Engineer: The target is pyrimidine/purine nucleoside phosphorylase: MSEFSGVTVVREANIYFNGAVASHTVLFPDGSKKTLGIMQPGEYTFSTGAAELMEILSGELDLQLAGETGWRRIGGGQSFEVPANSSFTMKVQTVSDYCCSFLS

The starting binder is this nanobody, numbered sequentially along its chain: QLQLVESGGGLVQAGGSLRLSCTASGSLFSMGWFRQGPGKEREFVAVINLKDGSTNYVDSVKGRFTISRDNAKNTLYLQMNSLKSEDTAVYYCAAKRSDDPVAEPYWGKGTRVTVSS

Backbone model:
Amino acid sequence: MSEFSGVTVVREANIYFNGAVASHTVLFPDGSKKTLGIMQPGEYTFSTGAAELMEILSGELDLQLAGETGWRRIGGGQSFEVPANSSFTMKVQTVSDYCCSFLS
Amino acid sequence: QLQLVESGGGLVQAGGSLRLSCTASGSLFSMGWFRQGPGKEREFVAVINLKDGSTNYVDSVKGRFTISRDNAKNTLYLQMNSLKSEDTAVYYCAAKRSDDPVAEPYWGKGTRVTVSS
């Protein structure tokens, strides 16, 4: 079990894919940010700006990074990194929650 | 409402070149190109970060394709050189207004590129 303490939560949600992916932005005192979100089952293709860490807190999905031909299964308690200025695709199998952090 | 309009596709012989264009306006974080070949899933081709100008490419096109942006014309380009039959696909312009990695991209309707041998 993990928690964030002493943070600011942006009240307006980030709503994507007609509500199938939604999150709130969490701002830390050191100036960094993360997002906490929920993904419904579905297939989603994303592009990245900064390098990022995706932590899957619960659920199951299949992951493919840009340029790869195979898929990796990611479950609750696992994480993966995506490179800056790239893309990834997730095939979300069950409702999944995640925390996304920017890697600088 | 953000709209992305691609152009520049067509038929070209292997070894040839094409330049794709995509117009978009507004405050954007990044723009890029994806492609979908016959019977395949849409795949990443190239991206440009509009904040710092950095770029990236899928390995199969490195050294052959160049992504660039003309800010005065609000136009994204993809210069495609040394084209191969494997580059045959519908090419889609994509844009994001946010640095959120799971933000839904805006997509163009695509422009077809056919590379004949």
């Amino acid at each position: 079990m993990s928690e964030f303490s002493g943070v600011t939560v942006v009240r307006e949600a980030n709503i994507y894919f007609n509500g199938a992916v939604a999150s709130h932005t969490v701002l830390f005192p050191d100036g960094s940010k993360k997002t906490l979100g929920i993904m419904q089952p579905g297939e989603y293709t994303f592009s990245t700006g900064a390098a990022e860490l995706m932590e899957i807190l619960s659920g199951e999905l299949d992951l493919q990074l840009a340029g790869e031909t195979g898929w990796r299964r990611i479950g609750g308690g696992q994480s993966f990194e995506v490179p800056a200025n790239s893309s990834f695709t997730m095939k979300v199998q069950t409702v999944s929650d995640y925390c996304c952090s920017f890697l600088s | 409402q953000l709209q992305l309009v691609e152009s520049g596709g067509g038929l070209v012989q292997a070894g040839g070149s094409l330049r794709l264009s995509c117009t978009a306006s507004g405050s954007l974080f990044s723009m890029g190109w994806f492609r979908q070949g016959p019977g395949k899933e849409r795949e990443f081709v190239a991206v440009i970060n509009l904040k710092d100008g950095s770029t990236n490419y899928v390995d199969s096109v490195k050294g052959r394709f160049t992504i660039s942006r003309d800010n005065a014309k609000n136009t994204l380009y993809l210069q495609m050189n040394s084209l191969k039959s494997e580059d045959t696909a519908v090419y889609y312009c994509a844009a994001k207004r946010s640095d959120d990695p799971v933000a839904e991209p805006y997509w163009g309707k695509g422009t077809r590129v056919t590379v004949s041998s």

Analyst: All structures and binding outcomes here are computed, not measured.

Engineer: The first step is E104W. The binder's Glu104 rests against the target's Tyr16 and Phe17 and hydrogen-bonds to the Phe17 backbone. What is the expected outcome relative to the starting design?

Analyst: Binding is likely much impaired, so the starting design remains the current lead. The variant has no reliable pose from which to read contacts. Tryptophan is far bulkier and cannot accept a hydrogen bond as glutamate does, and either difference could be responsible.

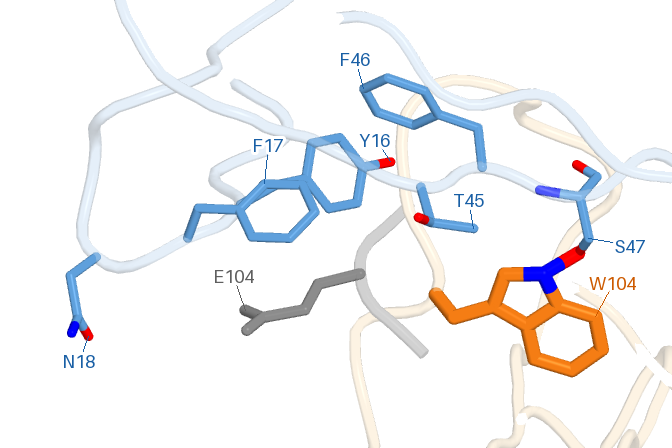
E104W is shown with the old side chain in gray, the new one in orange and target residues, including Tyr16 and Phe17, in blue. Dashes in these pictures mark polar contacts in a single prediction; some don't hold up in repeat predictions, and the text doesn't count them.

Engineer: The binder's Asn49 only grazes the target's Asn85. Should I prioritize N49S when choosing which binders to make?

Analyst: There is no particular reason to, since predicted binding is about unchanged. Serine grazes the same residue, so one marginal contact seems to replace another. Asn49 stays.

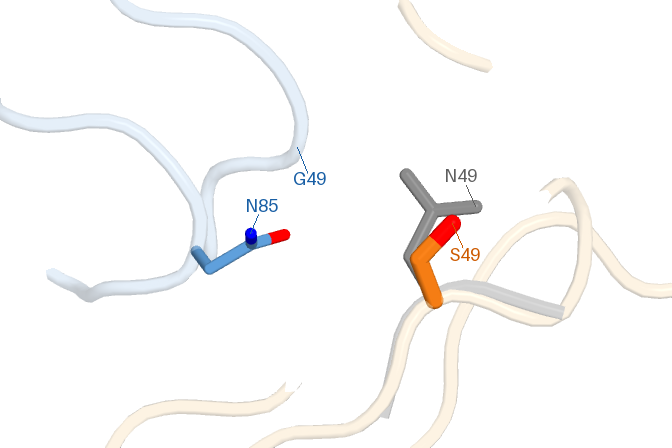
N49S is shown with the target's Gly49 and Asn85.

Engineer: The binder's Ser54 hydrogen-bonds to the target's Asn85. Does S54T do anything to binding at all?

Analyst: Not really, it is modelled as neutral, and Ser54 stays. Threonine lies against Asn85 without forming the hydrogen bond. Packing from its extra methyl group may offset that loss.

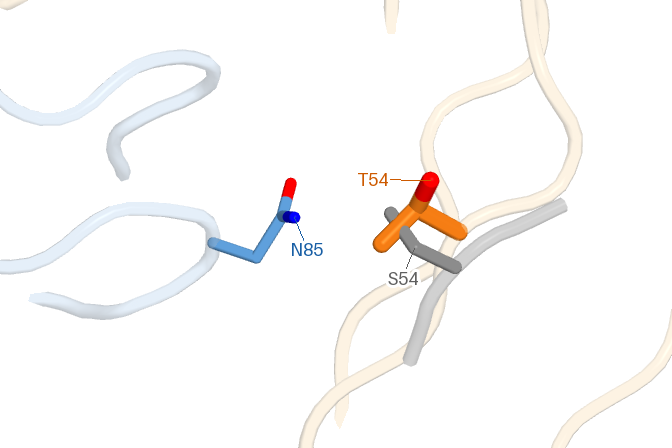
S54T is shown beside the target's Asn85.

Engineer: Pro105, in the binder's CDR3 loop, just brushes the target's Phe17 and Thr45. If P105M were made, would binding suffer?

Analyst: No, predicted binding improves greatly, and this variant becomes the current lead. Methionine settles against Phe46 and Ser47 on a target strand. Elsewhere, the binder's Trp107 gains contact with the target's Thr45, while its Lys96 and Pro101 stop packing against the target's Ser47 and Phe102, respectively. The long, flexible side chain probably reaches nonpolar surface that proline cannot, and removing the ring may also let the loop adjust.

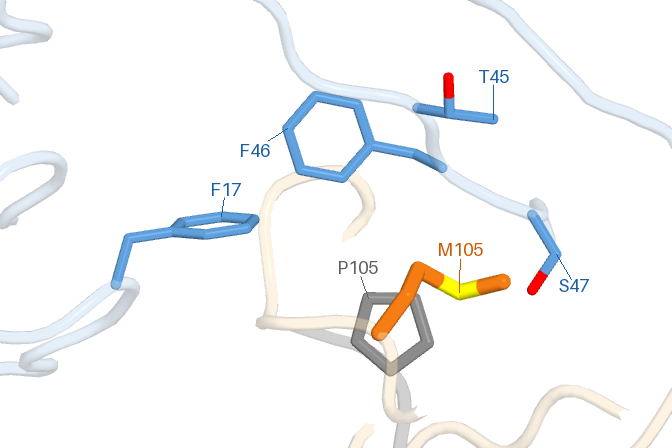
P105M is shown with the target's Phe17, Thr45, Phe46 and Ser47.

Engineer: N49S comes up again, now alongside Met105, with the binder's Asn49 still skimming the target's Asn85. Is it true, as my colleague thinks, that this variant binds more poorly than the current lead?

Analyst: Yes, the prediction agrees with your colleague, so Asn49 is kept. Serine makes the same faint contact, which leaves the drop unexplained. A swap that looks neutral in one design need not be neutral in the next.

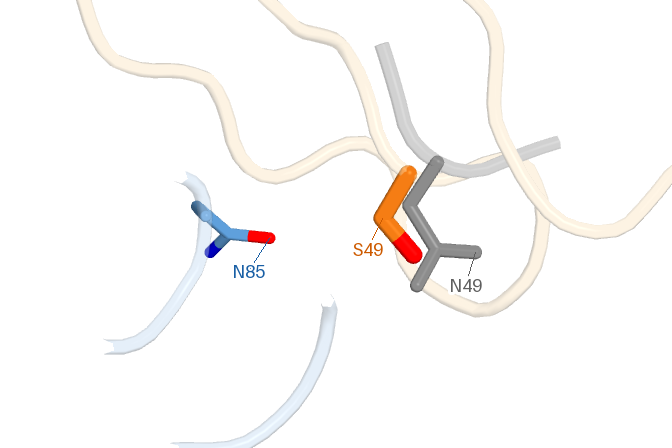
N49S is shown next to the target's Asn85.

Engineer: The binder's Phe29 leans on Gly49 in a target loop. How is F29I expected to compare with the current lead?

Analyst: Binding is likely impaired, and Phe29 stays. Isoleucine finds no lasting contact with the target, although the binder's Pro101 regains the target's Phe102. Glycine leaves its backbone exposed, and a flat ring plausibly covers it better than a shorter, branched side chain.

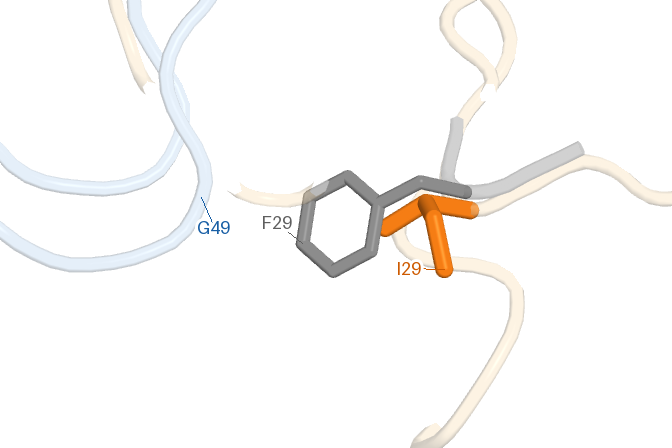
F29I is shown with the target's Gly49.

Engineer: The binder's Asp99 forms a salt bridge with the target's Lys33 and touches its Phe102. Should I prioritize D99Y?

Analyst: No, deprioritize it, because predicted binding falls sharply. Tyrosine keeps the contact with the target's Phe102, which the binder's Pro101 also picks up, but the salt bridge is gone. The cost could come from the lost charge, the large ring or both, and this step cannot separate them.

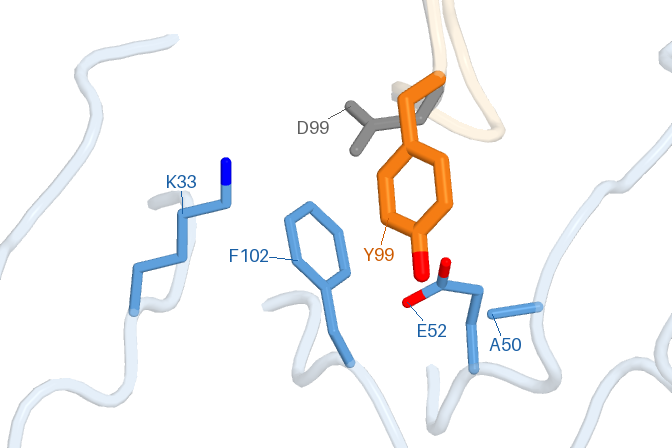
D99Y is shown among the target's Lys33, Ala50, Glu52 and Phe102.

Engineer: The binder's Asn56 sits against the target's Asn85 and hydrogen-bonds to its backbone. Does N56L do anything to binding?

Analyst: Yes, it weakens predicted binding severely, so Asn56 stays. The variant cannot be placed on the target with confidence. Leucine is similar in size but has no amide, which suggests that the hydrogen bond matters more than filling the space.

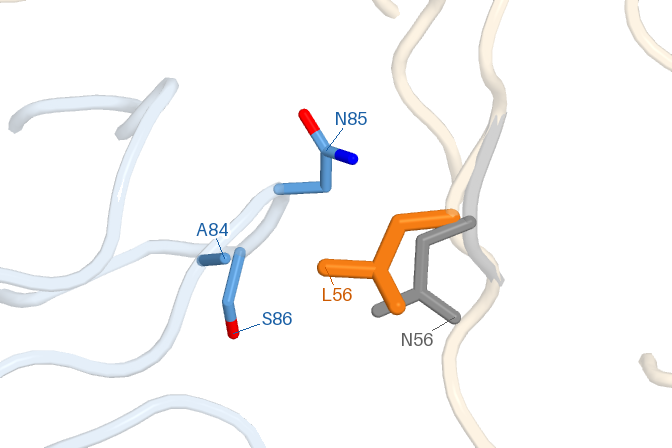
N56L is laid onto the earlier design's pose, with the target's Ala84, Asn85 and Ser86.

Engineer: Back at the binder's Asp99, which pairs with the target's Lys33 and contacts its Phe102, would binding suffer with D99H?

Analyst: No, it is actually expected to improve, and His99 joins Met105 in the current lead. Histidine lies against the target's Phe102 without the salt bridge, so that bridge appears dispensable. Tyrosine has the same partner, so contacts alone do not explain their opposite outcomes. Perhaps the smaller ring is easier to accommodate.

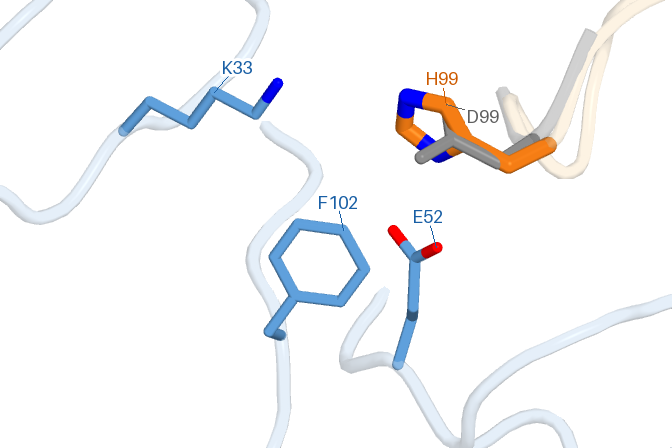
D99H is shown with the target's Lys33, Glu52 and Phe102.

Engineer: The binder's Val102 nestles among the target's Tyr16, Val21, Phe46 and Met54. My colleague thinks V102F binds more poorly than the current lead. What is your opinion?

Analyst: The prediction backs your colleague by a wide margin, and Val102 stays. No dependable pose emerges. Those four target residues form a largely hydrophobic pocket that valine seems to fill already, so a phenyl ring probably overcrowds it.

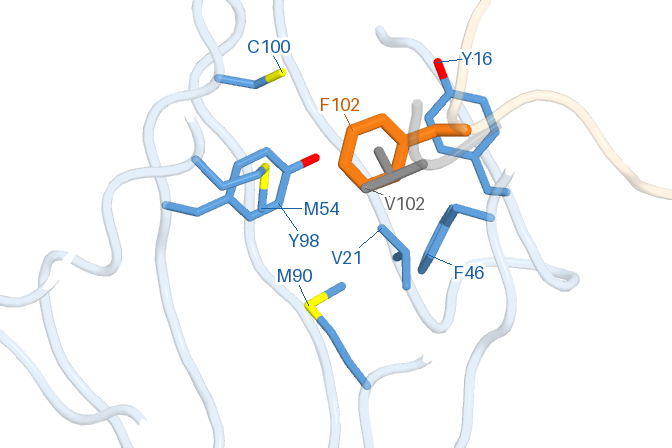
V102F is shown with target residues including Tyr16, Val21, Phe46 and Met54.

Engineer: Give me the expected outcome of E104L, which replaces the binder's glutamate lying across the target's Tyr16 and Phe17 and bonding to the Phe17 backbone.

Analyst: Binding is likely far weaker than in the current lead, which keeps Glu104. The bound arrangement is uncertain. With leucine faring badly as well as tryptophan, bulk alone is a less convincing explanation. Their shared inability to accept the backbone hydrogen bond fits both results.

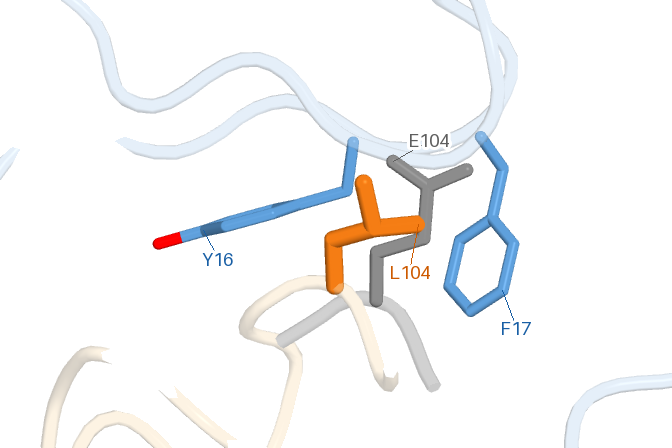
E104L is shown beside the target's Tyr16 and Phe17.

Engineer: The binder's Ala103 touches the target's Tyr16. Does A103M deserve priority among the binders to make?

Analyst: No, computed binding drops steeply, and Ala103 is retained. There is no trustworthy pose for the variant. Alanine may sit so close to the tyrosine that a longer side chain pushes the loop away from the target.

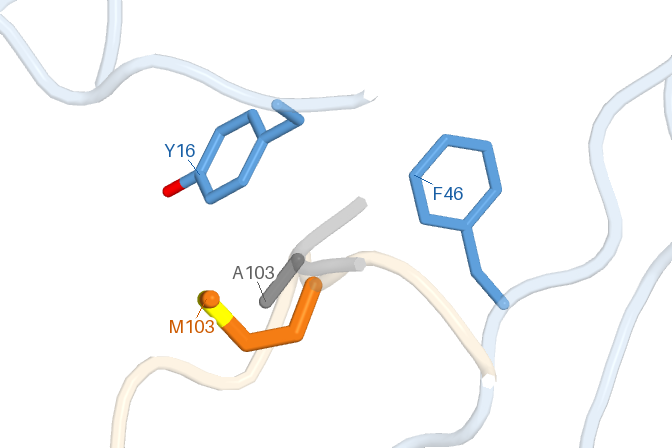
A103M is shown with the target's Tyr16 and Phe46.

Engineer: The binder's His99 rests on the target's Phe102. Does H99P make any difference to binding?

Analyst: Not really, it is predicted to be neutral, and the current lead keeps His99. Proline gives up that contact and only brushes the target's Glu52. Histidine's advantage over aspartate may therefore owe little to ring packing. One reading that fits all four residues is that this spot favors losing the negative charge near Glu52, provided the replacement is less bulky than tyrosine.

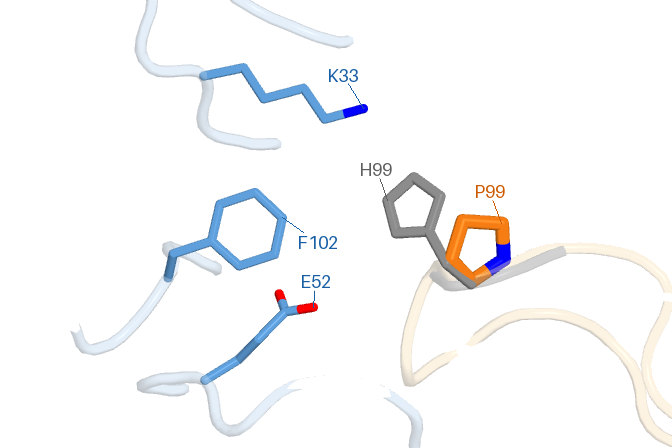
H99P is shown among the target's Lys33, Glu52 and Phe102.

Engineer: The binder's Met105 lies along the target's Phe46 and Ser47. If M105Q were made, would binding suffer?

Analyst: Yes, it is expected to suffer badly, so Met105 stays. Glutamine still contacts Phe46 and hydrogen-bonds to both the backbone and side chain of Ser47. The binder's Phe34 also gains contact with Ser47, while its Val102 loses the target's Tyr16. The new hydrogen bonds probably fail to repay the cost of taking an amide out of water and disturbing nearby packing.

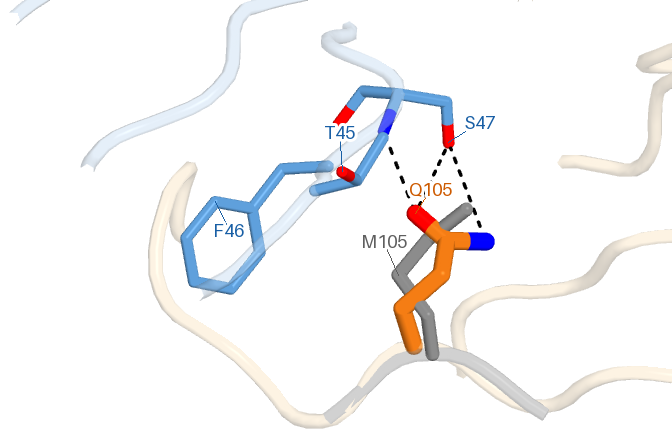
M105Q is shown with the target's Thr45, Phe46 and Ser47.

Engineer: M105V replaces that same methionine on the target's Phe46 and Ser47. Does it bind more poorly than the current lead, as my colleague suspects?

Analyst: Yes, far more poorly in the prediction, and the swap is not kept. Valine reaches Phe46 but not Ser47, against which the binder's Lys96 packs again. Being hydrophobic is apparently not enough, and the position seems to need methionine's reach as well.

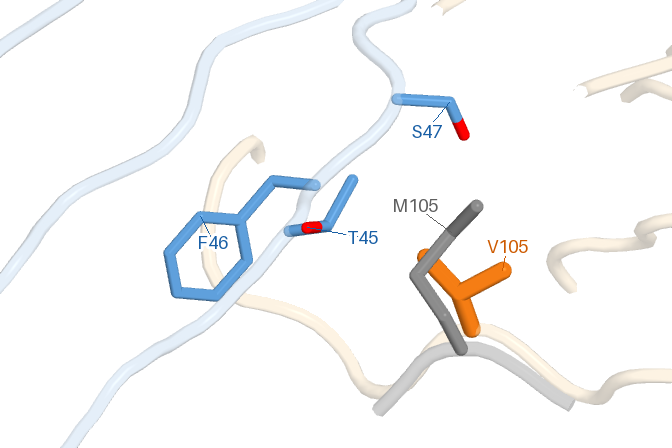
M105V is shown beside the target's Thr45, Phe46 and Ser47.

Engineer: What is the expected outcome of A103I, at the binder's alanine that sits against the target's Tyr16?

Analyst: Binding is likely much impaired relative to the current lead, so Ala103 stays. The variant's placement is too uncertain to describe. Both flexible methionine and branched isoleucine do poorly here, which points to a shortage of room.

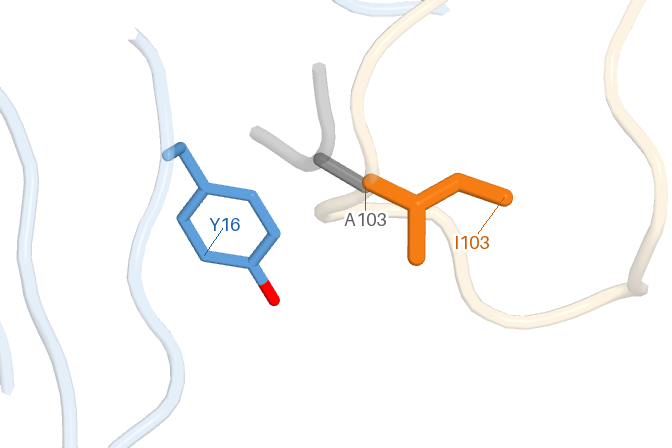
A103I is shown next to the target's Tyr16.

Engineer: The binder's Asp100 both hydrogen-bonds to the target's Tyr16 and presses against it. Should I prioritize D100A?

Analyst: No, predicted binding falls a long way, and Asp100 is kept. No convincing complex emerges. Alanine has no carboxylate to offer the tyrosine, so the swap presumably removes a polar anchor that helps position the loop.

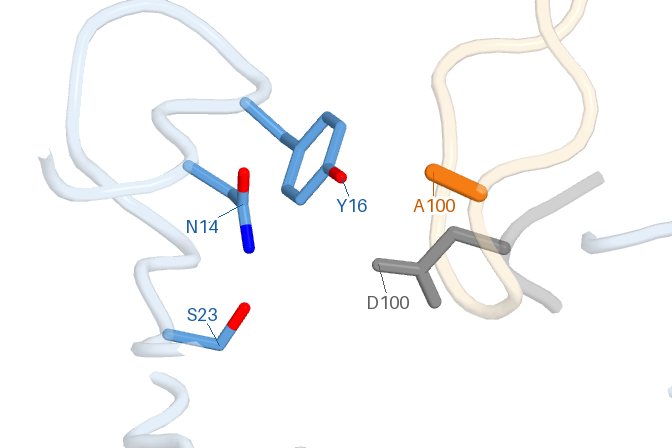
D100A is shown with the target's Asn14, Tyr16 and Ser23.

Engineer: The binder's Asn49 has only its glancing contact with the target's Asn85. Does N49D affect binding at all?

Analyst: Yes, it weakens modelled binding, so Asn49 stays. Aspartate touches Asn85 just as lightly, and the contacts offer no explanation. Added charge cannot be the whole story at this position, since uncharged serine also loses ground once Met105 is present.

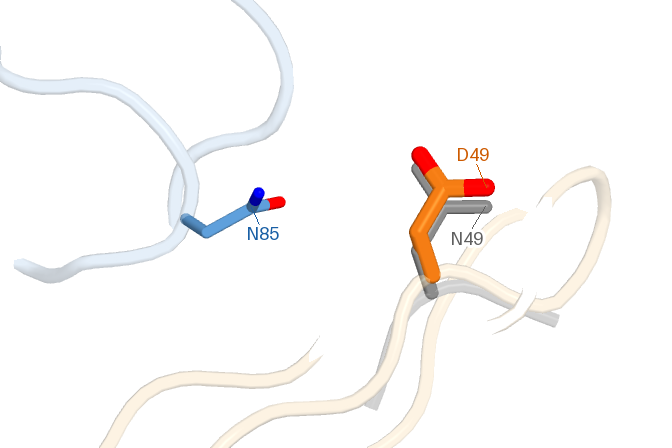
N49D is shown beside the target's Asn85.

Engineer: The binder's Val102 occupies the pocket lined by the target's Tyr16, Val21, Phe46 and Met54. Would binding suffer with V102T?

Analyst: Yes, it is predicted to suffer heavily, and Val102 remains. The variant has no well-defined pose. Threonine nearly matches valine in shape but replaces a methyl with a hydroxyl, so the likely penalty is burying a polar group in a greasy pocket.

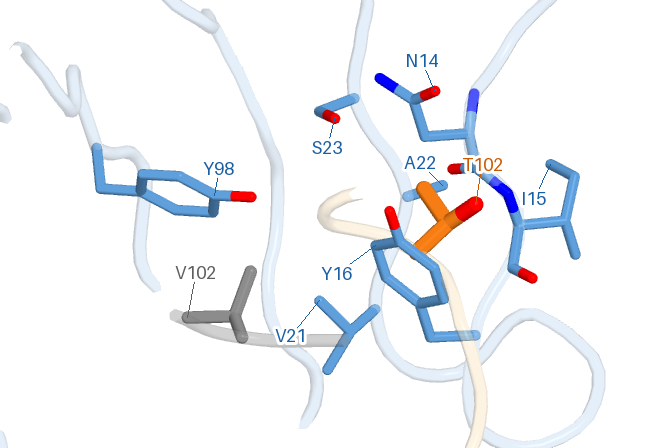
V102T is laid onto the earlier design's pose, with target residues including Tyr16, Val21 and Tyr98.

Engineer: Which design comes out best overall?

Analyst: The one carrying P105M and D99H. It is predicted to bind far better than the starting design, and its interface is modelled with confidence. Its sequence is: QLQLVESGGGLVQAGGSLRLSCTASGSLFSMGWFRQGPGKEREFVAVINLKDGSTNYVDSVKGRFTISRDNAKNTLYLQMNSLKSEDTAVYYCAAKRSHDPVAEMYWGKGTRVTVSS

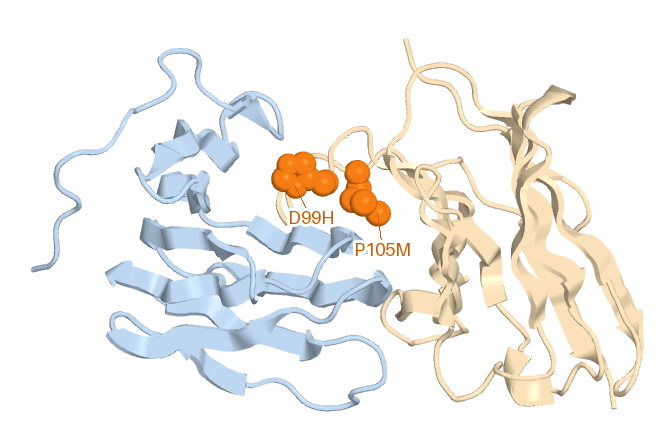
The whole final complex is shown with the target in pale blue, the binder in pale orange and the side chains that differ from the start as orange spheres.

Engineer: What does this target want from a binder?

Analyst: The predictions favor a CDR3 loop fitted closely around the target's Tyr16, Phe17 and Phe46. On the binder, that means a compact nonpolar valine at 102, a small alanine at 103, and hydrogen-bond acceptors at Asp100 and Glu104. Position 105 does best with a long, flexible, nonpolar methionine spanning the target's Phe46 and Ser47. Position 99 needs no salt bridge, and histidine and proline serve about equally well.

Outside that loop, the predictions favor the binder's Asn56 amide on the backbone of the target's Asn85, and its Phe29 ring against the target's Gly49. The binder's Asn49 is best kept despite its faint contact, while position 54 accepts serine or threonine.

The swaps to avoid, as modelled, are those that add bulk at binder positions 102 or 103, put tyrosine at 99, introduce polarity at 102 or 105, shorten Met105, or strip the hydrogen-bonding groups from 56, 100 or 104.